The target was biogenesis of lysosome-related organelles complex 1 subunit 7, from Bergeyella porcorum: MSSGFMATTTTQSPALSNKFKNKTTEVFYASELLSQISTFPKFQNSDLNQEVSLLKNNISEYVYAVQNHNLIRQEEYLYRIEKSYKKIQSIRKTLSPKDDEIINRHLVRIKSNLYQLQSIKRDSLK

The starting binder was this nanobody, numbered sequentially along its chain: DVQLVESGGGLVQPGGSLRLSCAASESLFSLHIMAWYRQGPGEQRELVAVINPGGGTNYADSVKGRFTISRDNAKNMVYLLMSNLRPEDTAVYYCNRLSGKPWGQGTQVTVSS

Predicted complex (target, then binder):
């Protein structure tokens, strides 16, 4: 289902095109993050589950900051997410290979979604 | 603990250039929006430039066209190339995440004839 209208010579403002791409990126990856935390499994390790609970809460706050376009709070919660990552990576050393694979898959997807949201270009420092 | 080490400052004549470097120890450095700040004598610390993980940049009006921020995510480095320096650029320059804590010692830039 290709659009024949896009085959004609169309001059779009780069600023308008970027605004639509930024909004699409924001909506998609914010939804992906919320889905990731809602489906995050529980493990037999209580220390891990406690850190995962903190991670999920901080990701929720991060998404709220993204949706409000508050870069300062985005970075504040990303710092807290980073602290949870560091602790979880330490705990992973004690997990079974199966549990380690599961937690790693979730952490990798979250990191990928964070990269996309952090890379949305802004028009000003304000 | 996060550590930020700024370097590359010095004394330079008006119109000169300097390149500042910042080494960061953060494990997720590649995900952070990184920034350069500066603090002049008796002034509040002000934001100078930012760079996101994908390379998108923004600058304070006072430095647009003269300063260039860049990053090397593989080396956990951030840079600030300062050109056409003016006496009002005299300050201690700090690198940090956009949220702004903790701070390194900074690097002094003095622009004087």
């Amino acid at each position: 289902m290709s659009s024949g209208f896009m085959a004609t010579t169309t001059t779009q403002s780069p600023a308008l095109s970027n605004k639509f791409k930024n909004k699409t990126t924001e909506v998609f990856y914010a939804s992906e993050l919320l889905s990731q935390i809602s489906t995050f499994p529980k493990f037999q390790n209580s220390d891990l589950n406690q850190e995962v609970s903190l991670l999920k809460n901080n990701i929720s706050e991060y998404v709220y900051a993204v949706q409000n376009h508050n870069l300062i709070r985005q970075e504040e919660y990303l710092y807290r997410i980073e602290k949870s990552y560091k602790k979880i990576q330490s705990i992973r050393k004690t997990l079974s290979p199966k549990d380690d694979e599961i937690i790693n898959r979730h952490l990798v997807r979250i990191k990928s979604n964070l990269y996309q949201l952090q890379s949305i270009k802004r028009d000003s420092l304000k | 603990d996060v550590q930020l080490v700024e370097s590359g400052g010095g004394l330079v004549q008006p119109g000169g250039s300097l390149r500042l470097s910042c080494a960061a120890s953060e494990s997720l450095f590649s995900l952070h929006i990184m920034a350069w700040y500066r603090q002049g004598p008796g002034e509040q610390r002000e934001l100078v430039a930012v760079i996101n993980p994908g390379g998108g940049t923004n600058y304070a009006d006072s430095v647009k066209g003269r300063f260039t921020i860049s990053r090397d995510n593989a080396k956990n480095m951030v840079y600030l190339l300062m050109s056409n320096l003016r006496p009002e650029d005299t300050a201690v320059y700090y690198c940090n995440r956009l949220s702004g804590k903790p701070w390194g010692q900074g690097t002094q830039v003095t622009v004087s004839s």

Every structure and binding effect here was computed, and none was measured.

The first candidate carried Gly54Phe, in the binder's CDR2 loop, and the calculation strongly disfavored it. Glycine had made a backbone hydrogen bond to the target's Ser119. With phenylalanine, the model could not place the nanobody reliably, perhaps because a large ring had no room there. The starting design remained the parent sequence.

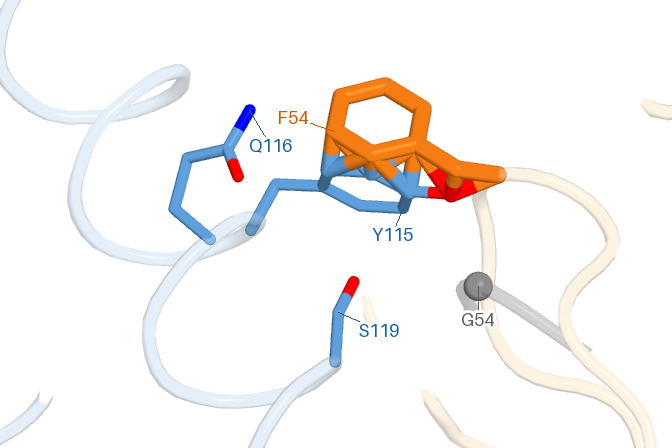
Gly54Phe beside target Tyr115, Gln116 and Ser119, with the old side chain gray, the new one orange and target residues blue. Throughout, dashed lines are the polar contacts of just the one model drawn; the text follows the consensus of the predictions, so the two can differ.

Next came Ser30Asp in CDR1 with Ser99Ala in CDR3, and predicted affinity increased. Binder Ser30 had only grazed the target's Lys111 and Tyr115, whereas the negatively charged aspartate formed a salt bridge with that lysine. Position 99 went from resting on target Glu75 to resting on Ile72, a suitable partner for a methyl group. Either change could have helped, and both entered the parent sequence.

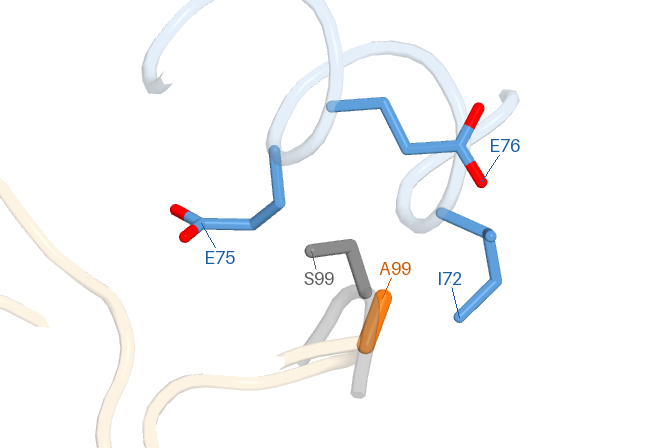
Ser99Ala, with target Ile72, Glu75 and Glu76.

Ser27Tyr, in CDR1, made the nanobody more likely to bind, by the model. The serine had hardly reached target Glu82 and Lys86. Tyrosine lay against both and made a backbone hydrogen bond to Glu82. Its broad ring probably helped by covering the carbon stretches of those charged side chains. The change was kept.

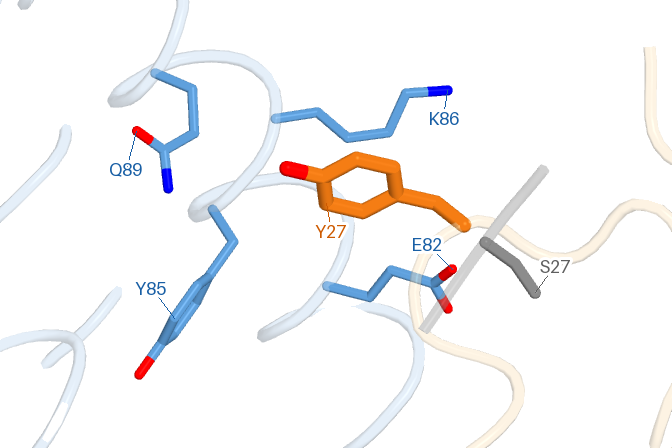
Ser27Tyr, with target Glu82, Tyr85, Lys86 and Gln89.

With Pro53Lys, in CDR2, predicted affinity decreased sharply. Proline had sat against the target's Tyr115 and Gln118. The lysine candidate gave no trustworthy structure, so we can only infer that a long, charged side chain suited this spot poorly.

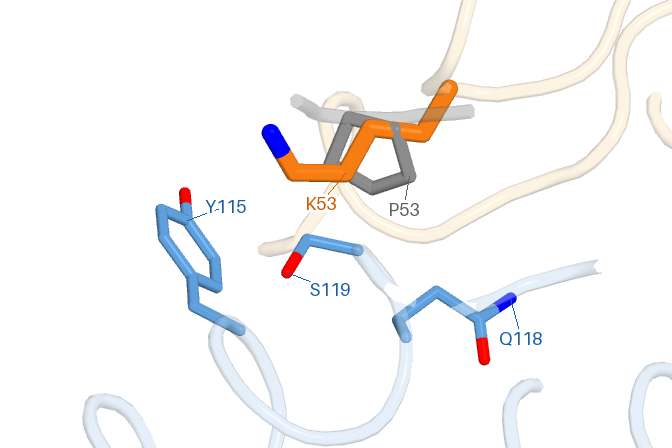
Pro53Lys, with target Tyr115, Gln118 and Ser119.

Leu28Phe and His32Tyr came together in CDR1, and the predicted effect was positive. Leucine had touched target Glu82 and Tyr85; phenylalanine also reached Leu78, Ile81 and Lys111, covering more nonpolar surface. Tyrosine gave up histidine's hydrogen bond to target Glu75, kept the one to Glu82, and spread its packing from Leu78 onto Tyr79 and Glu82.

The neighbors adjusted too. Binder Tyr27 gained a hydrogen bond to target Gln89, binder Ile33 met target Leu71, and binder Glu26 no longer sat close to the like charge of target Glu82. This comparison could not divide the credit, and both changes were carried forward.

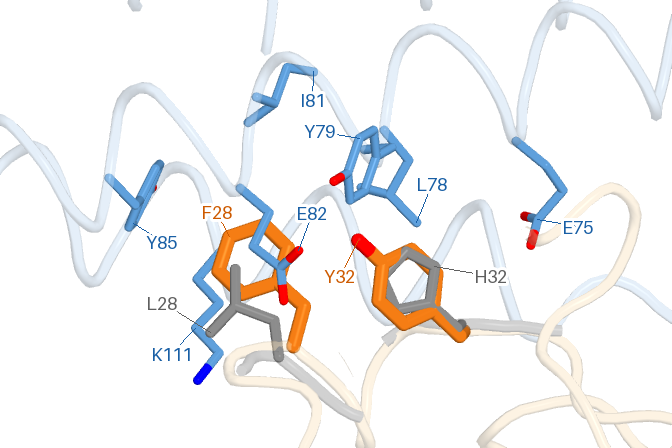
Leu28Phe and His32Tyr, with target Leu78, Tyr79, Ile81, Glu82 and Tyr85.

The Phe28Ile candidate was expected to be a much weaker binder. Isoleucine kept the backbone hydrogen bond to target Glu82 and touched Lys86, but lost Leu78, Ile81, Tyr85 and Lys111. Binder Tyr27 also let go of target Glu82 and Lys86. Being hydrophobic was apparently not enough: a shorter side chain, branched near the backbone, could not stand in for the ring.

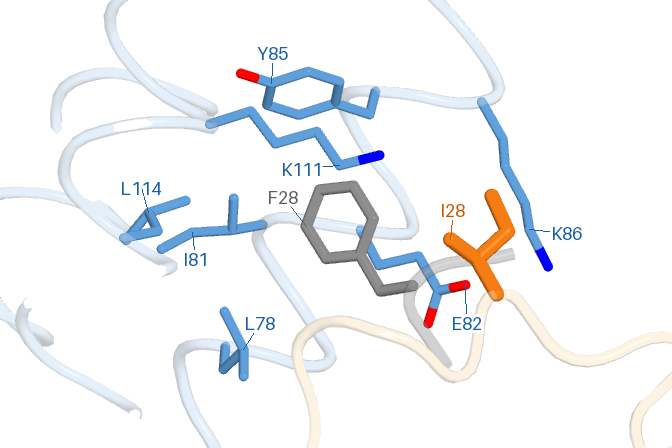
Phe28Ile, with target Leu78, Ile81, Glu82, Tyr85 and Lys86.

Glu26His, in CDR1, combined with Pro53Leu was disfavored by the calculation. Histidine, like glutamate, only brushed target Glu82. Leucine retained proline's contacts with target Tyr115 and Gln118 and added Ser119. Elsewhere, though, the binder lost Tyr27's backbone hydrogen bond, Asp30's salt bridge and framework Leu47's contact with target Leu125. The bulkier leucine may have nudged the whole nanobody, although its effect was not isolated.

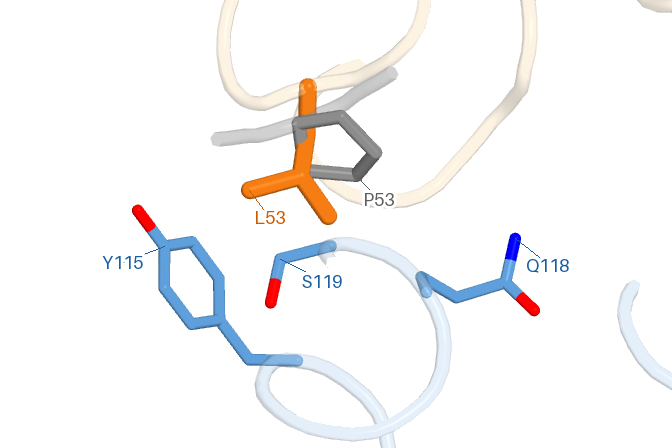
Pro53Leu, with target Tyr115, Gln118 and Ser119.

Pro53Ala left predicted affinity about the same. Alanine rested on target Tyr115 and Gln118 as proline had, and its backbone formed a hydrogen bond with that of Gln118. This suggested that compactness mattered more than proline's rigid ring. The parent sequence kept proline.

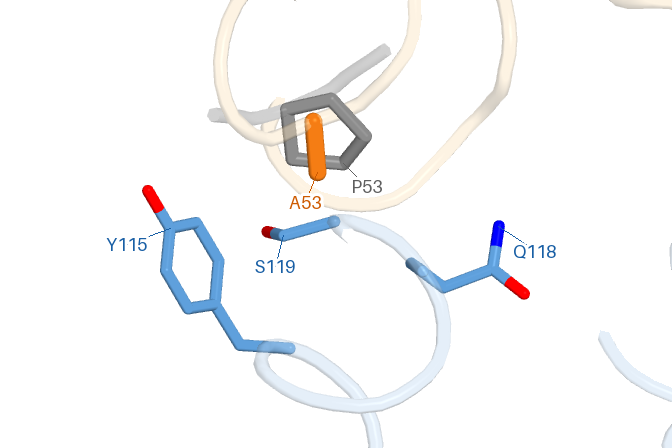
Pro53Ala, with target Tyr115, Gln118 and Ser119.

For Gly54Ser, the predicted effect was roughly neutral. Glycine's backbone hydrogen bond to target Ser119 disappeared, and serine made only glancing contact with Tyr115 and Ser119. That bond therefore seemed dispensable, and a small side chain was tolerated where phenylalanine had not been. Glycine was retained.

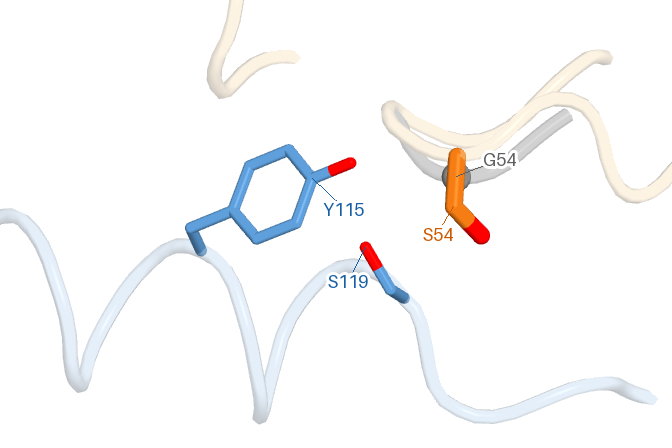
Gly54Ser, with target Tyr115 and Ser119.

A candidate pairing Tyr27Ser with Ile33Leu, both in CDR1, was about as likely to bind as the parent sequence, by the model. Serine hydrogen-bonded to target Glu82 but lacked tyrosine's packing and its bond to Gln89. Leucine reproduced isoleucine's contacts with target Leu71 and Glu75. The binder also lost Asp30's salt bridge and some packing by Leu31 and Asn58. The contacts did not explain why these losses cost so little. Neither change was adopted.

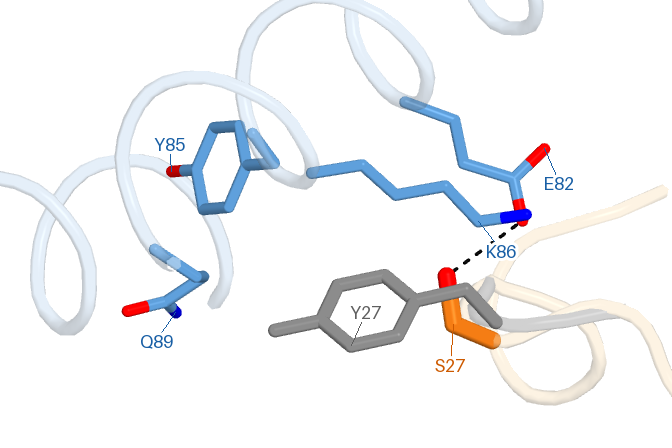
Tyr27Ser, with target Glu82, Tyr85, Lys86 and Gln89.

Leu31Tyr in CDR1 with Arg97Leu in CDR3 had a strongly negative predicted effect. Binder Leu31 had nestled among target Leu78, Lys111, Leu114 and Tyr115, while binder Arg97 lay on target Tyr79. No dependable arrangement of the complex emerged. Tyrosine may have overfilled the leucine's space, but removing the arginine could also have contributed.

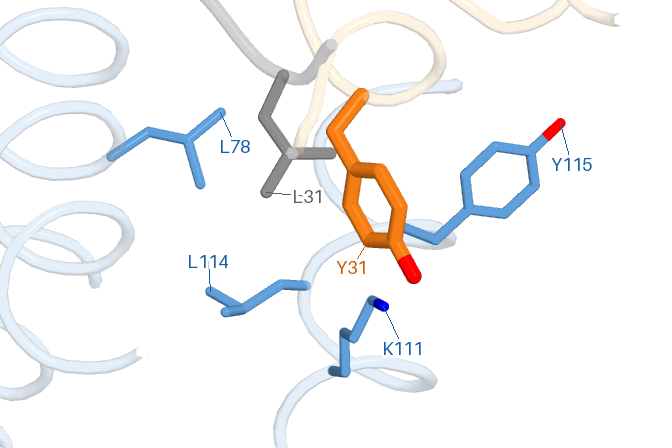
Leu31Tyr, with target Leu78, Lys111, Leu114 and Tyr115.

When Glu26Lys was combined with Tyr32Phe, predicted affinity decreased. Lysine turned a marginal contact with target Glu82 into a salt bridge. Phenylalanine kept the ring's packing on target Leu78, Tyr79 and Glu82 but, lacking a hydroxyl, lost the hydrogen bond to Glu82. Binder Leu31 also slipped off target Leu78. The new charge pair apparently did not make up for these losses.

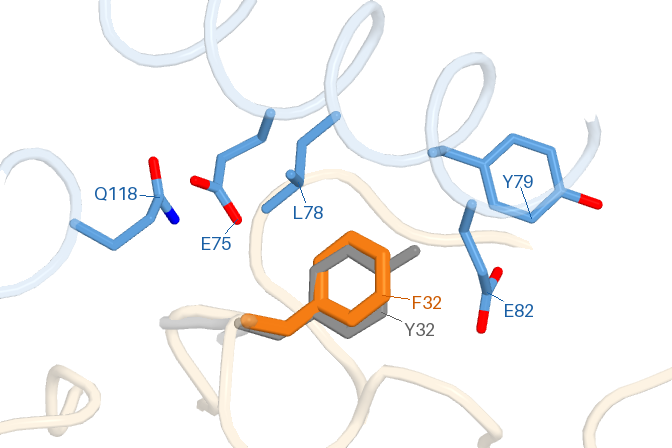
Tyr32Phe, with target Leu78, Tyr79 and Glu82.

Phe28Asn together with Ile33Glu made the nanobody far less likely to bind, by the model, which found no convincing placement for it. Asparagine removed the ring that had covered target Leu78, Ile81 and Tyr85. Glutamate put a negative charge where isoleucine had touched target Leu71 and the acidic Glu75. Lost packing and charge repulsion were both plausible causes.

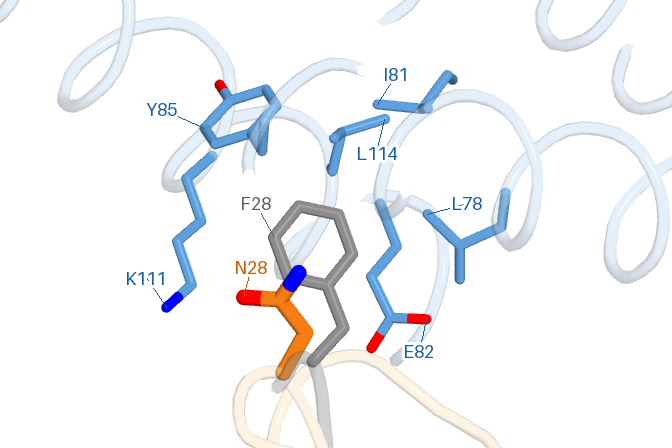
Phe28Asn, laid onto the parent sequence's pose, with target Leu78, Ile81, Glu82 and Tyr85.

Leu31Ile with Gly54Ala was neither favored nor disfavored by the calculation. Isoleucine lost target Leu78 but held on to Lys111, Leu114, Tyr115 and the backbone hydrogen bond to Gln118. Alanine gave up glycine's bond to target Ser119 and just skimmed the surface. These conservative changes seemed tolerable, and the parent sequence stood.

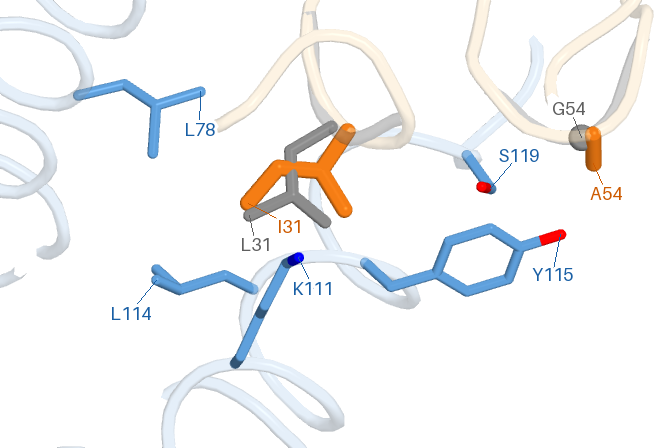
Leu31Ile and Gly54Ala, with target Leu78, Lys111, Leu114, Tyr115 and Ser119.

Tyr32Phe with Ala99Val was expected to give a weaker binder. Valine kept alanine's contact with target Ile72 and added Glu75, while phenylalanine again packed like tyrosine without bonding to target Glu82. The missing hydroxyl was a reasonable suspect, being common to both candidates with this phenylalanine, but each had carried another change as well.

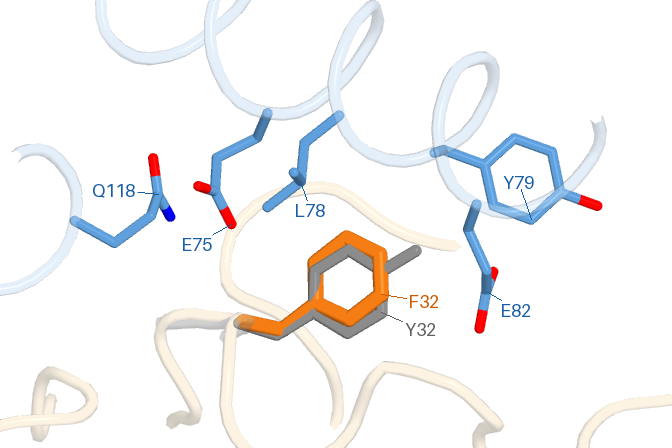
Tyr32Phe, with target Glu75, Leu78, Tyr79 and Glu82.

Ile33Thr produced little change in predicted affinity. Threonine preserved the backbone hydrogen bond to target Glu75 and exchanged isoleucine's packing on Leu71 and Glu75 for a side-chain hydrogen bond to that glutamate, seemingly an even trade. Isoleucine remained in the parent sequence.

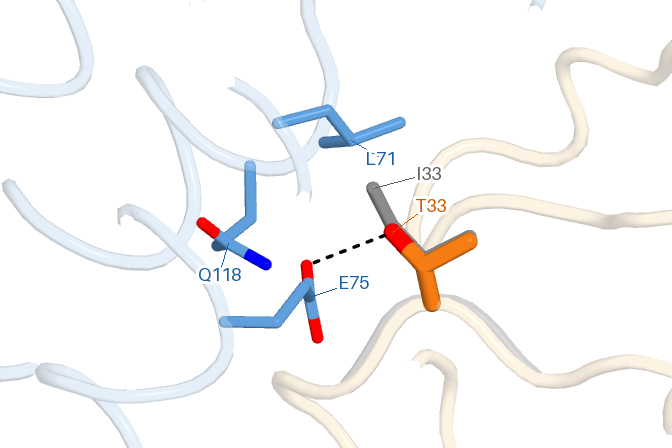
Ile33Thr, with target Leu71, Glu75 and Gln118.

Phe28Leu restored the starting residue, and the predicted effect was negative. Leucine still touched target Glu82, Tyr85 and Lys111, but did not reach Leu78 or Ile81. The backbone hydrogen bond to Glu82 was lost, as was the one from binder Ile33 to target Glu75. Because this change came alone, it showed that phenylalanine itself contributed in the model, probably through its greater reach.

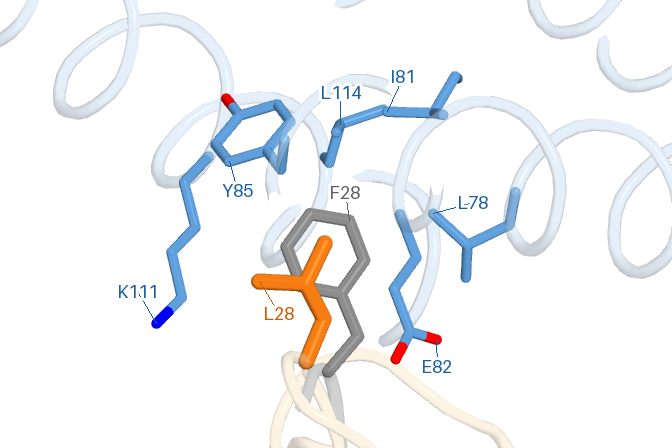
Phe28Leu, with target Leu78, Ile81, Glu82, Tyr85 and Lys111.

With Leu31Lys and Tyr32Arg, predicted affinity decreased greatly. Both original side chains had rested on target Leu78, with leucine extending to Leu114 and Tyr115, and tyrosine to Tyr79. The new complex was too uncertain to interpret. Burying charges on that largely nonpolar surface, including a lysine beside target Lys111, was probably costly, though neither change could be singled out.

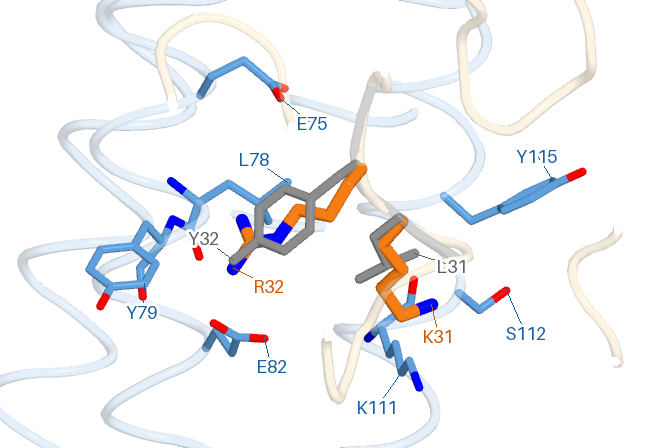
Leu31Lys and Tyr32Arg, laid onto the parent sequence's pose, with target Leu78, Tyr79, Glu82, Lys111 and Tyr115.

Tyr32Val was disfavored by the calculation. Where tyrosine had lain across target Leu78, Tyr79 and Glu82 and bonded to that glutamate, valine scarcely reached the surface. Binder Tyr27 lost its bond to target Gln89, and binder Leu31 lost target Leu78. Target Glu82 gained a salt bridge with binder Arg97, but also the nearby negative charge of binder Glu26. Valine was probably too short for this position.

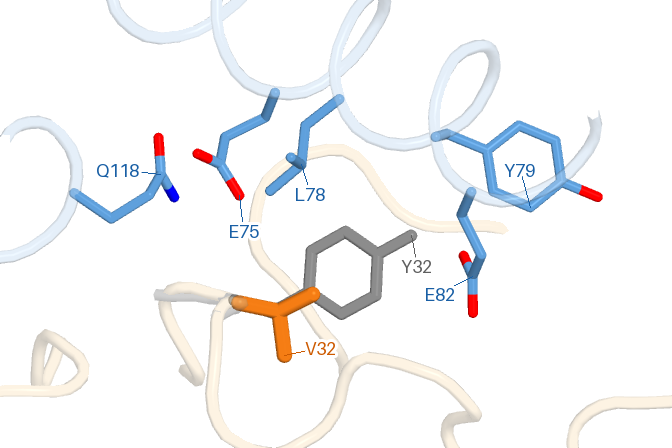
Tyr32Val, with target Glu75, Leu78, Tyr79, Glu82 and Gln118.

The best design overall carried Ser27Tyr, Leu28Phe, Ser30Asp, His32Tyr and Ser99Ala. Its interface was modelled with confidence, and it was expected to be a much stronger binder than the starting nanobody.

Its sequence was: DVQLVESGGGLVQPGGSLRLSCAASEYFFDLYIMAWYRQGPGEQRELVAVINPGGGTNYADSVKGRFTISRDNAKNMVYLLMSNLRPEDTAVYYCNRLAGKPWGQGTQVTVSS

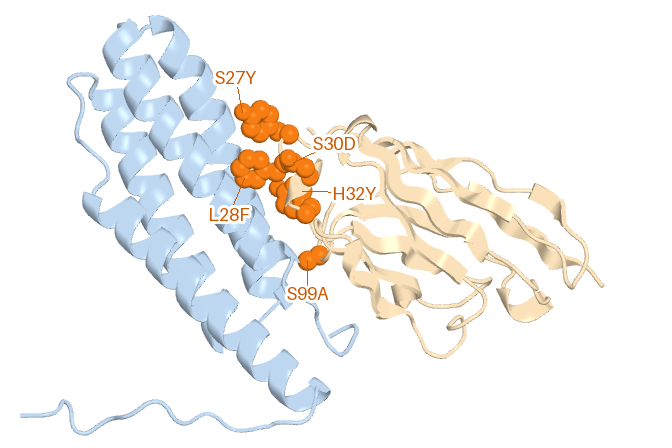
The final complex, with the target pale blue, the binder pale orange and side chains that differ from the start as orange spheres.

So what did this target want? The predictions favored a CDR1 spread over the helical surface around target Leu78 and Glu82. Binder position 28 did best with phenylalanine, ahead of leucine and far ahead of isoleucine. Position 32 did best with tyrosine, probably for both its ring and its hydroxyl. Position 31 accepted leucine or isoleucine, and position 33 accepted either of those or threonine. Binder Tyr27 helped when introduced, and Asp30, facing target Lys111, was favored together with binder Ala99, although the ring and the salt bridge were dispensable in one candidate. Near target Tyr115 and Ser119, the model preferred compact binder residues: proline or alanine at 53, and glycine, serine or alanine at 54.

The predictions argued against bulky side chains at binder positions 53 and 54, and against removing the ring at 28 or 32. Less certainly, since those changes came in pairs, they also argued against a ring at 31 and against charges at 31 through 33.